Mutations in a nanobody designed against an Ignavibacteriota nucleotidyltransferase

Target sequence: MAEIPDNVKNIIEKLISKLEINQIRIDKAILFGSYAEGKYDEWSDIDLALVSKDFSGSRFYDNLKVLDAALDIDSGISPMTYLPDDFTPDNLFVRDILRKGIQIR

Starting nanobody, numbered sequentially along the chain: QVQLQESGGGLVQAGGSLRLSCAASGIILQDSWMAWYRQTPGKQRERIAIIFPGDLAAYVDSVKGRFTISRDDAKNTMYLQMNSLIPEDTAVYYCNLKGYIGGEYQSFWGRGTQVTVSS

A model of the two together, with the target as the first chain:
């Protein structure tokens, strides 16, 4: 069983629901960073990889759109957005997310 | 080693302005996410402003229209311009930087600078 806090899971699910209401279907959501590695404290952000074919492909625009949706939910969400074609193990950071992350969706 | 140093805090009258600076060393800001947080005694730390590469910014409602986050990548410095200050803005302000540094996703914090707004 993953050892992430229930409130963190709830925050992530609320964000996914809000994005899907806005016609961004989330194919994968993977928690990474300190929460996924069990190294979190009260100052830790929620580092979240989001994969969707409905993203524009501009990471800056897509990140801002996700962050704007997240501000009403929790100001500590740090999103990383990807198109499915960009979320492959050929990218070393994506490989680390896939190895160390906790898949929520 | 990445280090963040806040400056520009102090005592200011209500209605006044301050400009906070966060100087970064050991990193190039261009590819990093940066944010300002604040904390009042007895409350949890609140992220009030965030800036992405490309100068896209977001703010919480309590500071929208009064505060402006910016970055000068040539000087490796982030700023927070705070206008129309009110006593409720009294807090310790922290800068935060996140990014891919040395092949690892990392997060760094400054030591904080006190802002006190008197009526």
């Amino acid at each position: 069983m993953a050892e992430i806090p229930d409130n963190v899971k709830n925050i992530i699910e609320k964000l996914i629901s809000k994005l899907e209401i806005n016609q961004i279907r989330i194919d994968k959501a993977i928690l990474f960073g300190s929460y996924a590695e069990g190294k979190y404290d009260e100052w830790s952000d929620i580092d979240l990889a989001l994969v969707s074919k409905d993203f524009s492909g501009s990471r800056f625009y897509d990140n801002l759109k996700v962050l704007d949706a997240a501000l009403d939910i929790d100001s500590g969400i740090s999103p990383m957005t990807y198109l499915p074609d960009d979320f492959t193990p050929d990218n070393l950071f994506v490989r680390d997310i896939l190895r160390k992350g906790i898949q929520i969706r | 080693q990445v280090q963040l140093q806040e400056s520009g805090g102090g005592l200011v009258q209500a209605g006044g302005s301050l400009r906070l600076s966060c100087a970064a060393s050991g990193i190039i800001l261009q590819d990093s996410w940066m944010a300002w947080y604040r904390q009042t005694p007895g409350k949890q730390r609140e992220r009030i402003a965030i800036i992405f590469p490309g100068d896209l910014a977001a703010y919480v409602d309590s500071v929208k229209g009064r505060f402006t986050i910016s970055r000068d990548d040539a000087k490796n410095t982030m700023y927070l311009q705070m206008n129309s200050l009110i006593p409720e803005d009294t807090a310790v302000y922290y800068c935060n930087l996140k990014g891919y540094i040395g092949g690892e996703y990392q997060s760094f914090w400054g030591r904080g600078t006190q802002v006190t707004v008197s009526s």

Nothing was tested at the bench; all structures and effects on binding are model predictions.

(1) The L56A mutant was built from the starting nanobody and was predicted to be the stronger binder. In CDR2, L56 had rested against the helical target residues F60 and L64, whereas alanine kept only the contact with F60. Improvement despite a lost contact suggested that leucine was too bulky to sit comfortably against this helix. The mutant became the parent sequence.

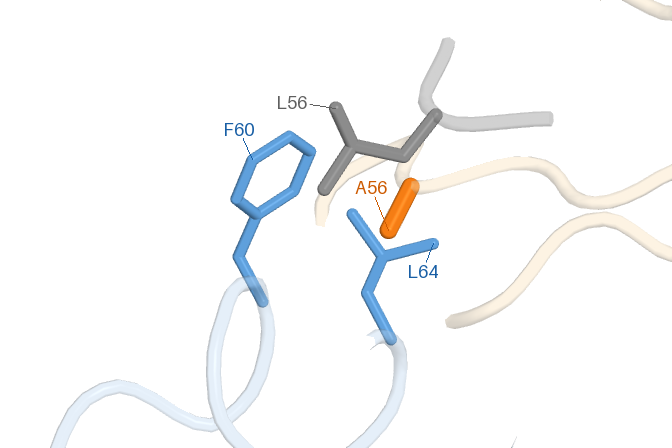
L56A beside target F60 and L64, with the old side chain in gray, the new one in orange and target residues in blue. The close-ups each come from a single predicted structure, whose polar contacts are dashed; the text counts only contacts that most of the models share.

(2) Under A58L, predicted binding was worse than that of the parent sequence. A58, in CDR2, had lain against target L67. A second leucine might have offered more hydrophobic surface, but the mutant could not be placed on the target with confidence, so its contacts were unknown. Crowding was a possible cause, and the mutation was discarded.

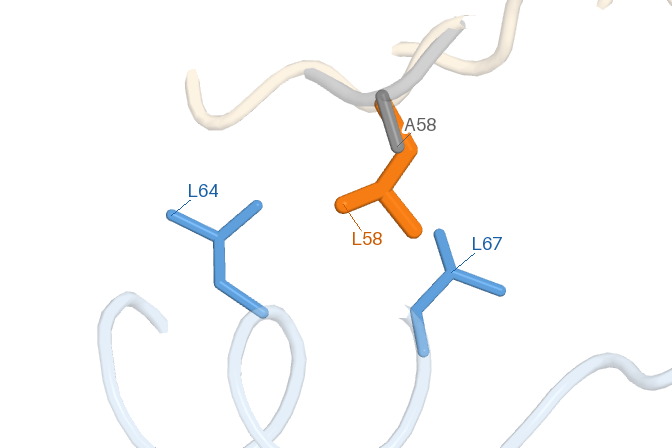
A58L, laid onto the earlier design's pose, with target L64 and L67.

(3) The Y105F mutant looked about equal to the parent sequence in the prediction. Y105, in CDR3, had contacted target F32, G33, D47 and F93 and formed a hydrogen bond with D47. Phenylalanine preserved the ring contacts without that bond, while several contacts shifted elsewhere and binder K98 lost a hydrogen bond to target S78. The ring therefore seemed to matter more than its hydroxyl. Tyrosine was retained.

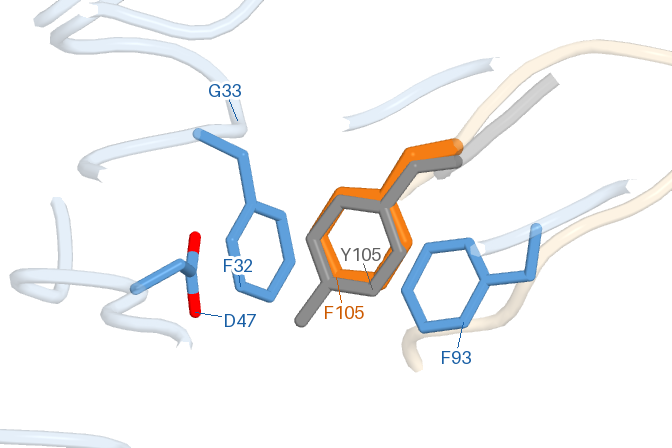
Y105F with target F32, G33, D47 and F93.

(4) For A56G, the result was that computed binding held roughly steady. Removing the methyl group left this CDR2 position only grazing target F60, while binder F52 picked up a contact with target L64. Taken with L56A, this suggested that being small counted for more here than any particular contact. The parent sequence kept its alanine.

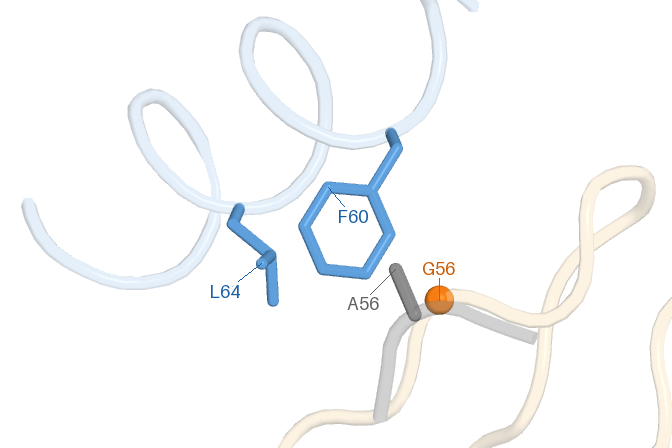
A56G with target F60 and L64.

(5) The F52A mutant was predicted to engage the target far more strongly than the parent sequence did. The CDR2 phenylalanine had touched target N63 and L67, and alanine reached only N63. However, binder I50 took over the contact with L67, binder D31 formed a salt bridge with target R59, and framework Q44 met target W43. The large ring had probably kept the surrounding surface from settling onto the target. L56A/F52A became the parent sequence.

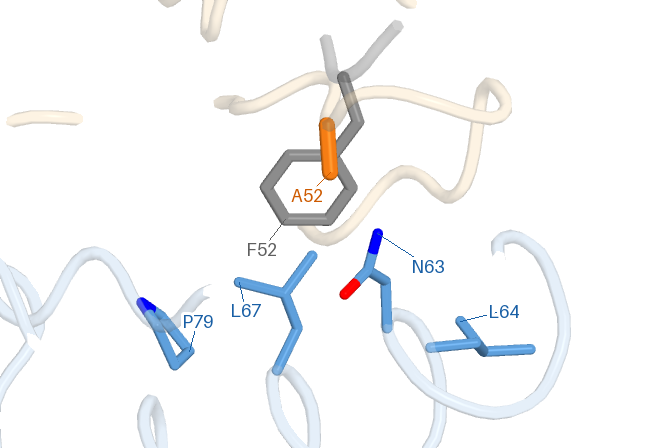
F52A with target N63, L64, L67 and P79.

(6) The Y105N mutant, made from this new parent sequence, was by far the weaker binder in the model. Asparagine kept the contact with target F93 and formed side-chain and backbone hydrogen bonds with target D96, but gave up the tyrosine's contacts with F32, G33 and D47. Binder K98 also lost its hydrogen bond to target S78. New polar bonds apparently could not replace a ring in this partly aromatic site, and Y105 stayed.

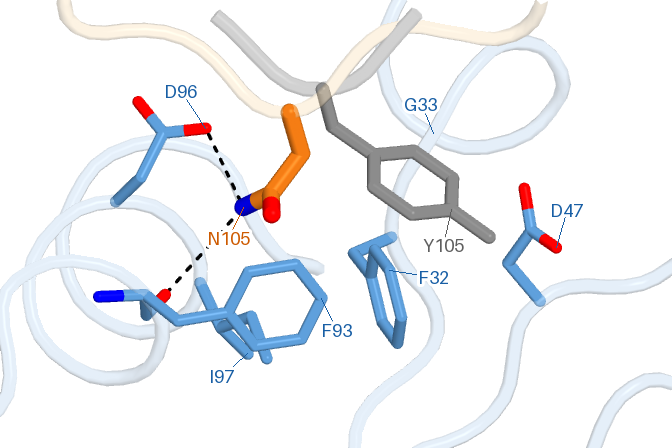
Y105N with target F32, G33, D47, F93, D96 and I97.

(7) With K98Y, binding was computed to be much worse. K98, at the base of CDR3, had formed salt bridges with both target D45 and D47, along with a hydrogen bond to S78. No reliable pose emerged for the mutant. Tyrosine is neutral and bulkier than lysine, so the likely explanation was that the two aspartates lost their positive partner, perhaps with added crowding. The lysine was kept.

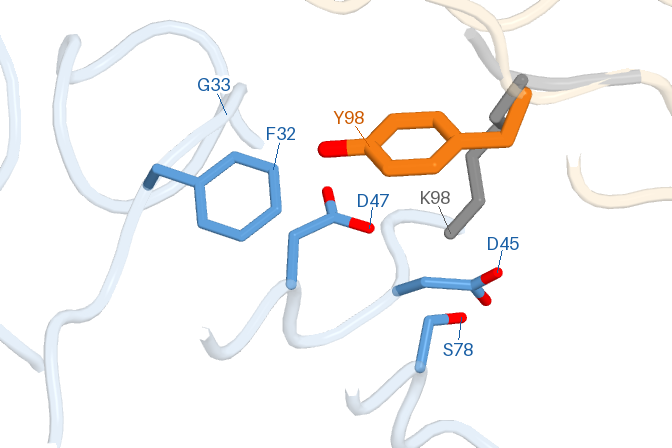
K98Y, laid onto the earlier design's pose, with target F32, G33, D45, D47 and S78.

(8) The Y105I mutant appeared to be a step backward in predicted binding. Isoleucine still touched target F32 and F93, added contacts with D96 and I97, and made a backbone hydrogen bond to D96. Like asparagine, however, it lost G33 and D47. Its smaller penalty suggested that hydrophobic bulk recovered part of the ring's contribution, although a branched side chain could not match its flat shape and reach. The mutation was not carried forward.

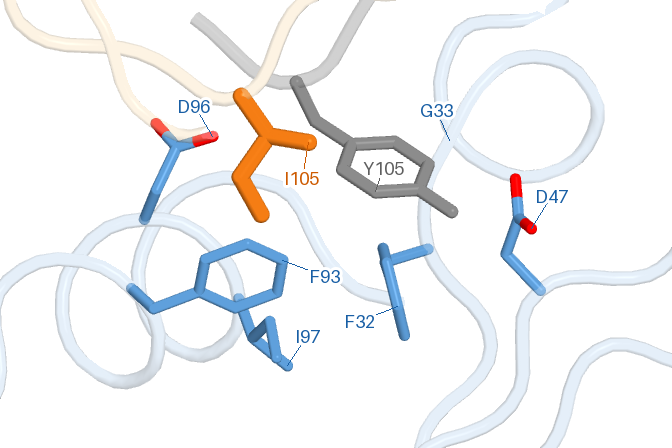
Y105I with target F32, G33, D47, F93, D96 and I97.

(9) The finding for Y105R was that modelled binding deteriorated sharply. Arginine formed a salt bridge with target D47 but abandoned the contacts with F32, G33 and F93. The changes spread across the interface: framework Q44 left target W43, framework R47 lost its salt bridge with target D45, and binder Y100 left target L92. Pairing with the nearby charge seemed a poor exchange for aromatic packing, and the parent sequence was unchanged.

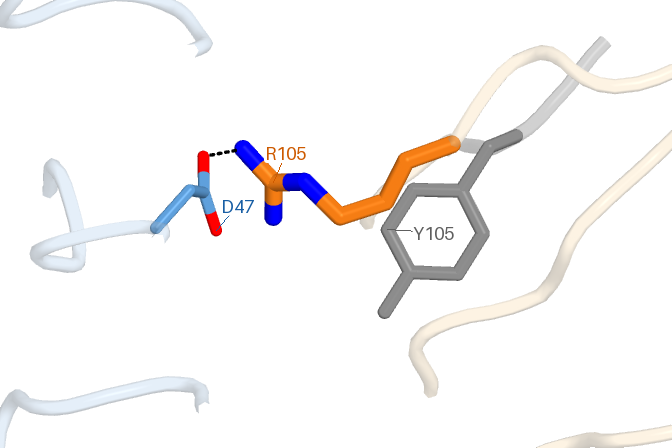
Y105R with target D47, the old binder laid onto the new pose.

(10) The Y100E mutant was expected to engage the target much less strongly than the parent sequence did. Y100, in CDR3, had spanned target L92, F93 and D96, whereas glutamate touched only F93. Binder A58 also lost target L71, and binder Y105 lost target G33. A carboxylate probably covered the hydrophobic pair poorly and may have been repelled by D96. The mutation was dropped.

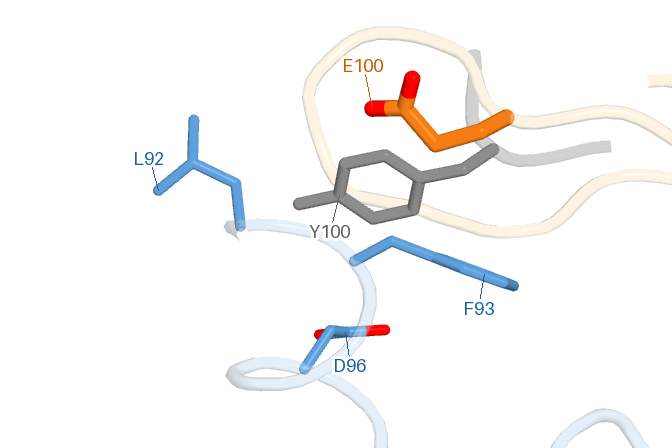
Y100E with target L92, F93 and D96.

(11) Built from the same parent sequence, the G54I mutant was predicted to be the weaker binder. The CDR2 glycine had only brushed target R59 and F60, and isoleucine made fuller contact with both. At the same time, the salt bridge from binder D31 to target R59 and the backbone hydrogen bond from binder P53 to target N63 disappeared. The added bulk, or the loss of glycine's flexibility, may have displaced the loop. G54 was retained.

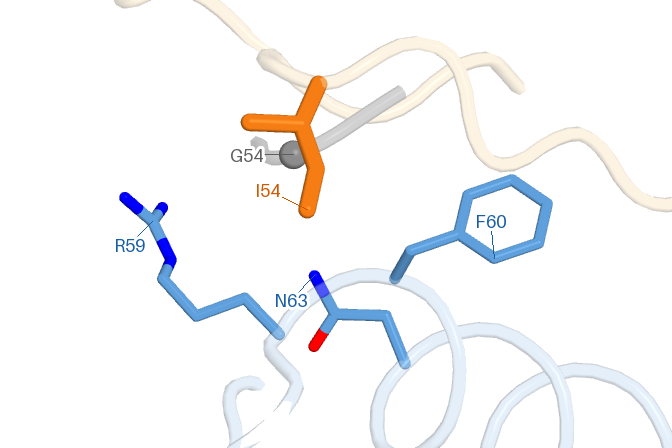
G54I with target R59, F60 and N63.

(12) Under Y100R, predicted binding was far worse. Although arginine could in principle have paired with target D96, it touched only F93, as glutamate had, and binder Y105 lost its hydrogen bond to target D47. Because opposite charges fared similarly, the more likely common cause was loss of the tyrosine ring across target L92 and F93. Y100 remained in the parent sequence.

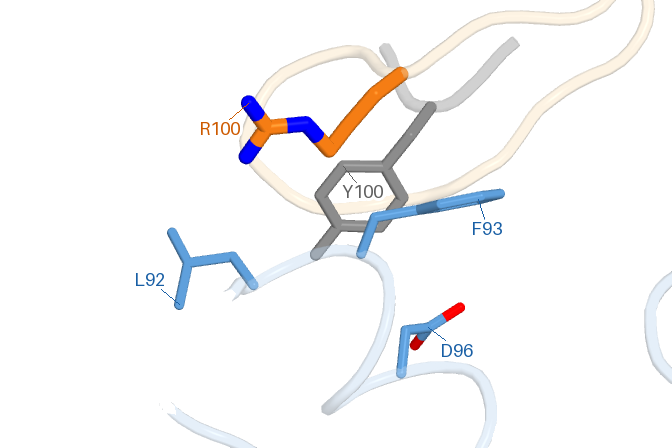
Y100R with target L92, F93 and D96.

(13) In the model, the W33E mutant looked like a large step backward. W33, in CDR1, had lain against target L67 and the strand residues S78, P79 and M80. The mutant gave no dependable pose, leaving the cause uncertain. Placing a negative charge against this mostly nonpolar patch could have been costly, but this mutation alone could not separate that effect from removal of the tryptophan. It was not adopted.

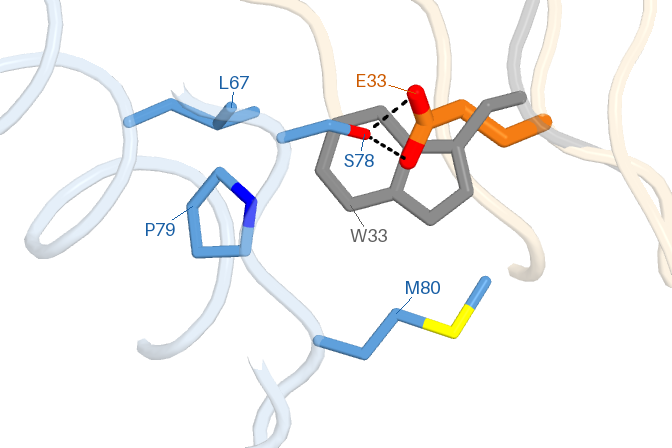
W33E, with target L67, S78, P79 and M80.

(14) For A58L, now introduced into the L56A/F52A parent sequence, the result was that computed binding deteriorated. Alanine had contacted target L67 and L71. Leucine, despite its size, contacted only L67, and binder I50 lost its own contact with that residue. Together with the earlier A58L mutant, this suggested that there was little spare room between CDR2 and the helix. A58 was kept.

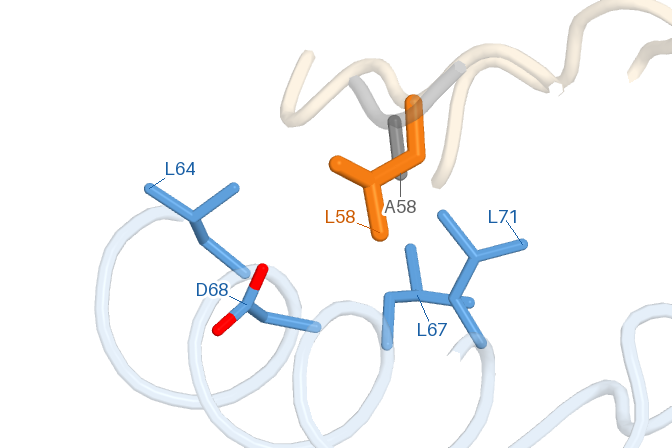
A58L with target L64, L67, D68 and L71.

(15) The A56H mutant was predicted to bind the target far less strongly than the parent sequence did. In this background A56 nestled against target F60, N63 and L64. Histidine touched only L64, and binder A52 lost target N63 as well. The imidazole probably pushed CDR2 away from the helix, consistent with the earlier preference for alanine or glycine over leucine. Alanine was again retained.

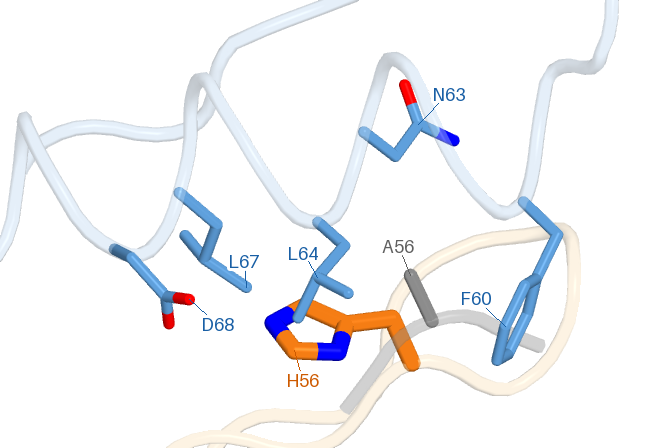
A56H with target F60, N63, L64, L67 and D68.

(16) The P53Y mutant, derived from the parent sequence, was the weaker of the two in predicted binding. Tyrosine made a contact with target R59, but the backbone hydrogen bond from this CDR2 position to target N63 was lost, as was the contact between binder A52 and N63. Proline restricts the backbone and may have held the loop in a shape suited to that bond. The mutation was set aside.

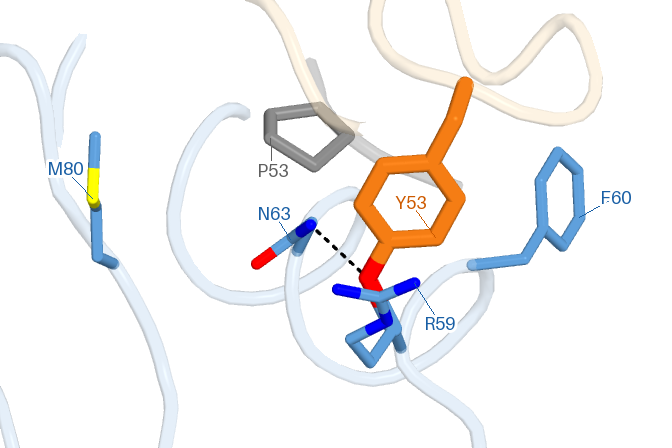
P53Y with target R59, F60, N63 and M80.

(17) Under W33S, predicted binding was better. Serine gave up the tryptophan's contacts with target L67, S78 and P79 and only skimmed M80. Its neighbors compensated: binder I50 reached target S78, and binder P53 reached target R59 and M80. Framework R47 lost hydrogen bonds to target S78 and the backbone of S75, and binder A58 lost target L71. The tryptophan was thus dispensable, and its removal may have let CDR2 fit more closely. By inference, W33E had suffered from its charge rather than from the missing ring. W33S was carried forward.

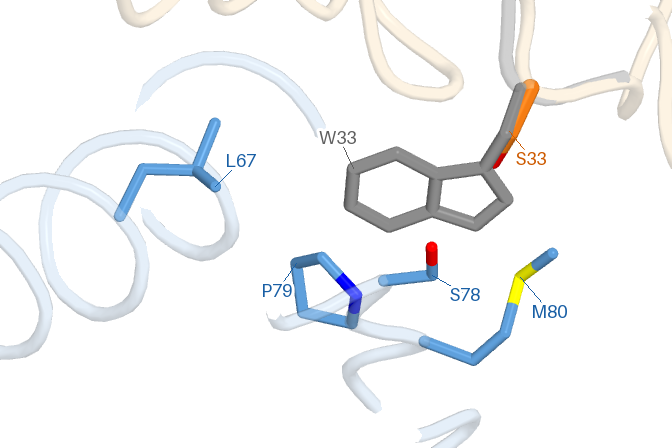
W33S with target L67, S78, P79 and M80.

The best design overall was W33S/F52A/L56A. It was predicted to bind far better than the starting nanobody, and its interface was modelled with confidence.

Final sequence: QVQLQESGGGLVQAGGSLRLSCAASGIILQDSSMAWYRQTPGKQRERIAIIAPGDAAAYVDSVKGRFTISRDDAKNTMYLQMNSLIPEDTAVYYCNLKGYIGGEYQSFWGRGTQVTVSS

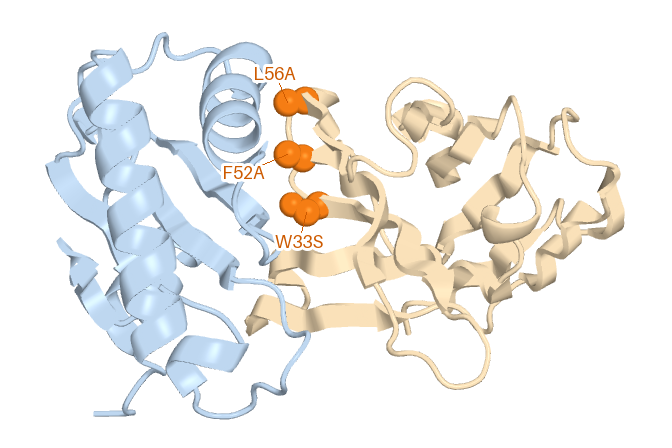
The final complex, with the target in pale blue, the binder in pale orange and side chains that differ from the start as orange spheres.

Against the target helix bearing R59, F60, N63, L64 and L67, the predictions favored a compact binder surface: alanine at 52 and 58, alanine or glycine at 56, glycine at 54 and proline at 53. A small, neutral serine was favored at 33, beside the target strand. All three retained mutations reduced side-chain size, and two of them brought neighboring residues into new contacts.

In CDR3, the predictions instead favored large or charged side chains in specific places. These were K98 against target D45 and D47, Y100 across target L92 and F93, and an aromatic ring at 105 among target F32, G33, D47 and F93, where phenylalanine was about as good as tyrosine. Binder D31 paired with target R59, Y37 and R47 bonded to target D45, Q44 met target W43, and I50 touched target L67 and S78, although none of these binder positions was tested by mutation.

The predictions argued against added bulk in CDR2, glutamate at 33, loss of the lysine at 98, and non-aromatic replacements at 100 or 105, even those that offered a new hydrogen bond or salt bridge.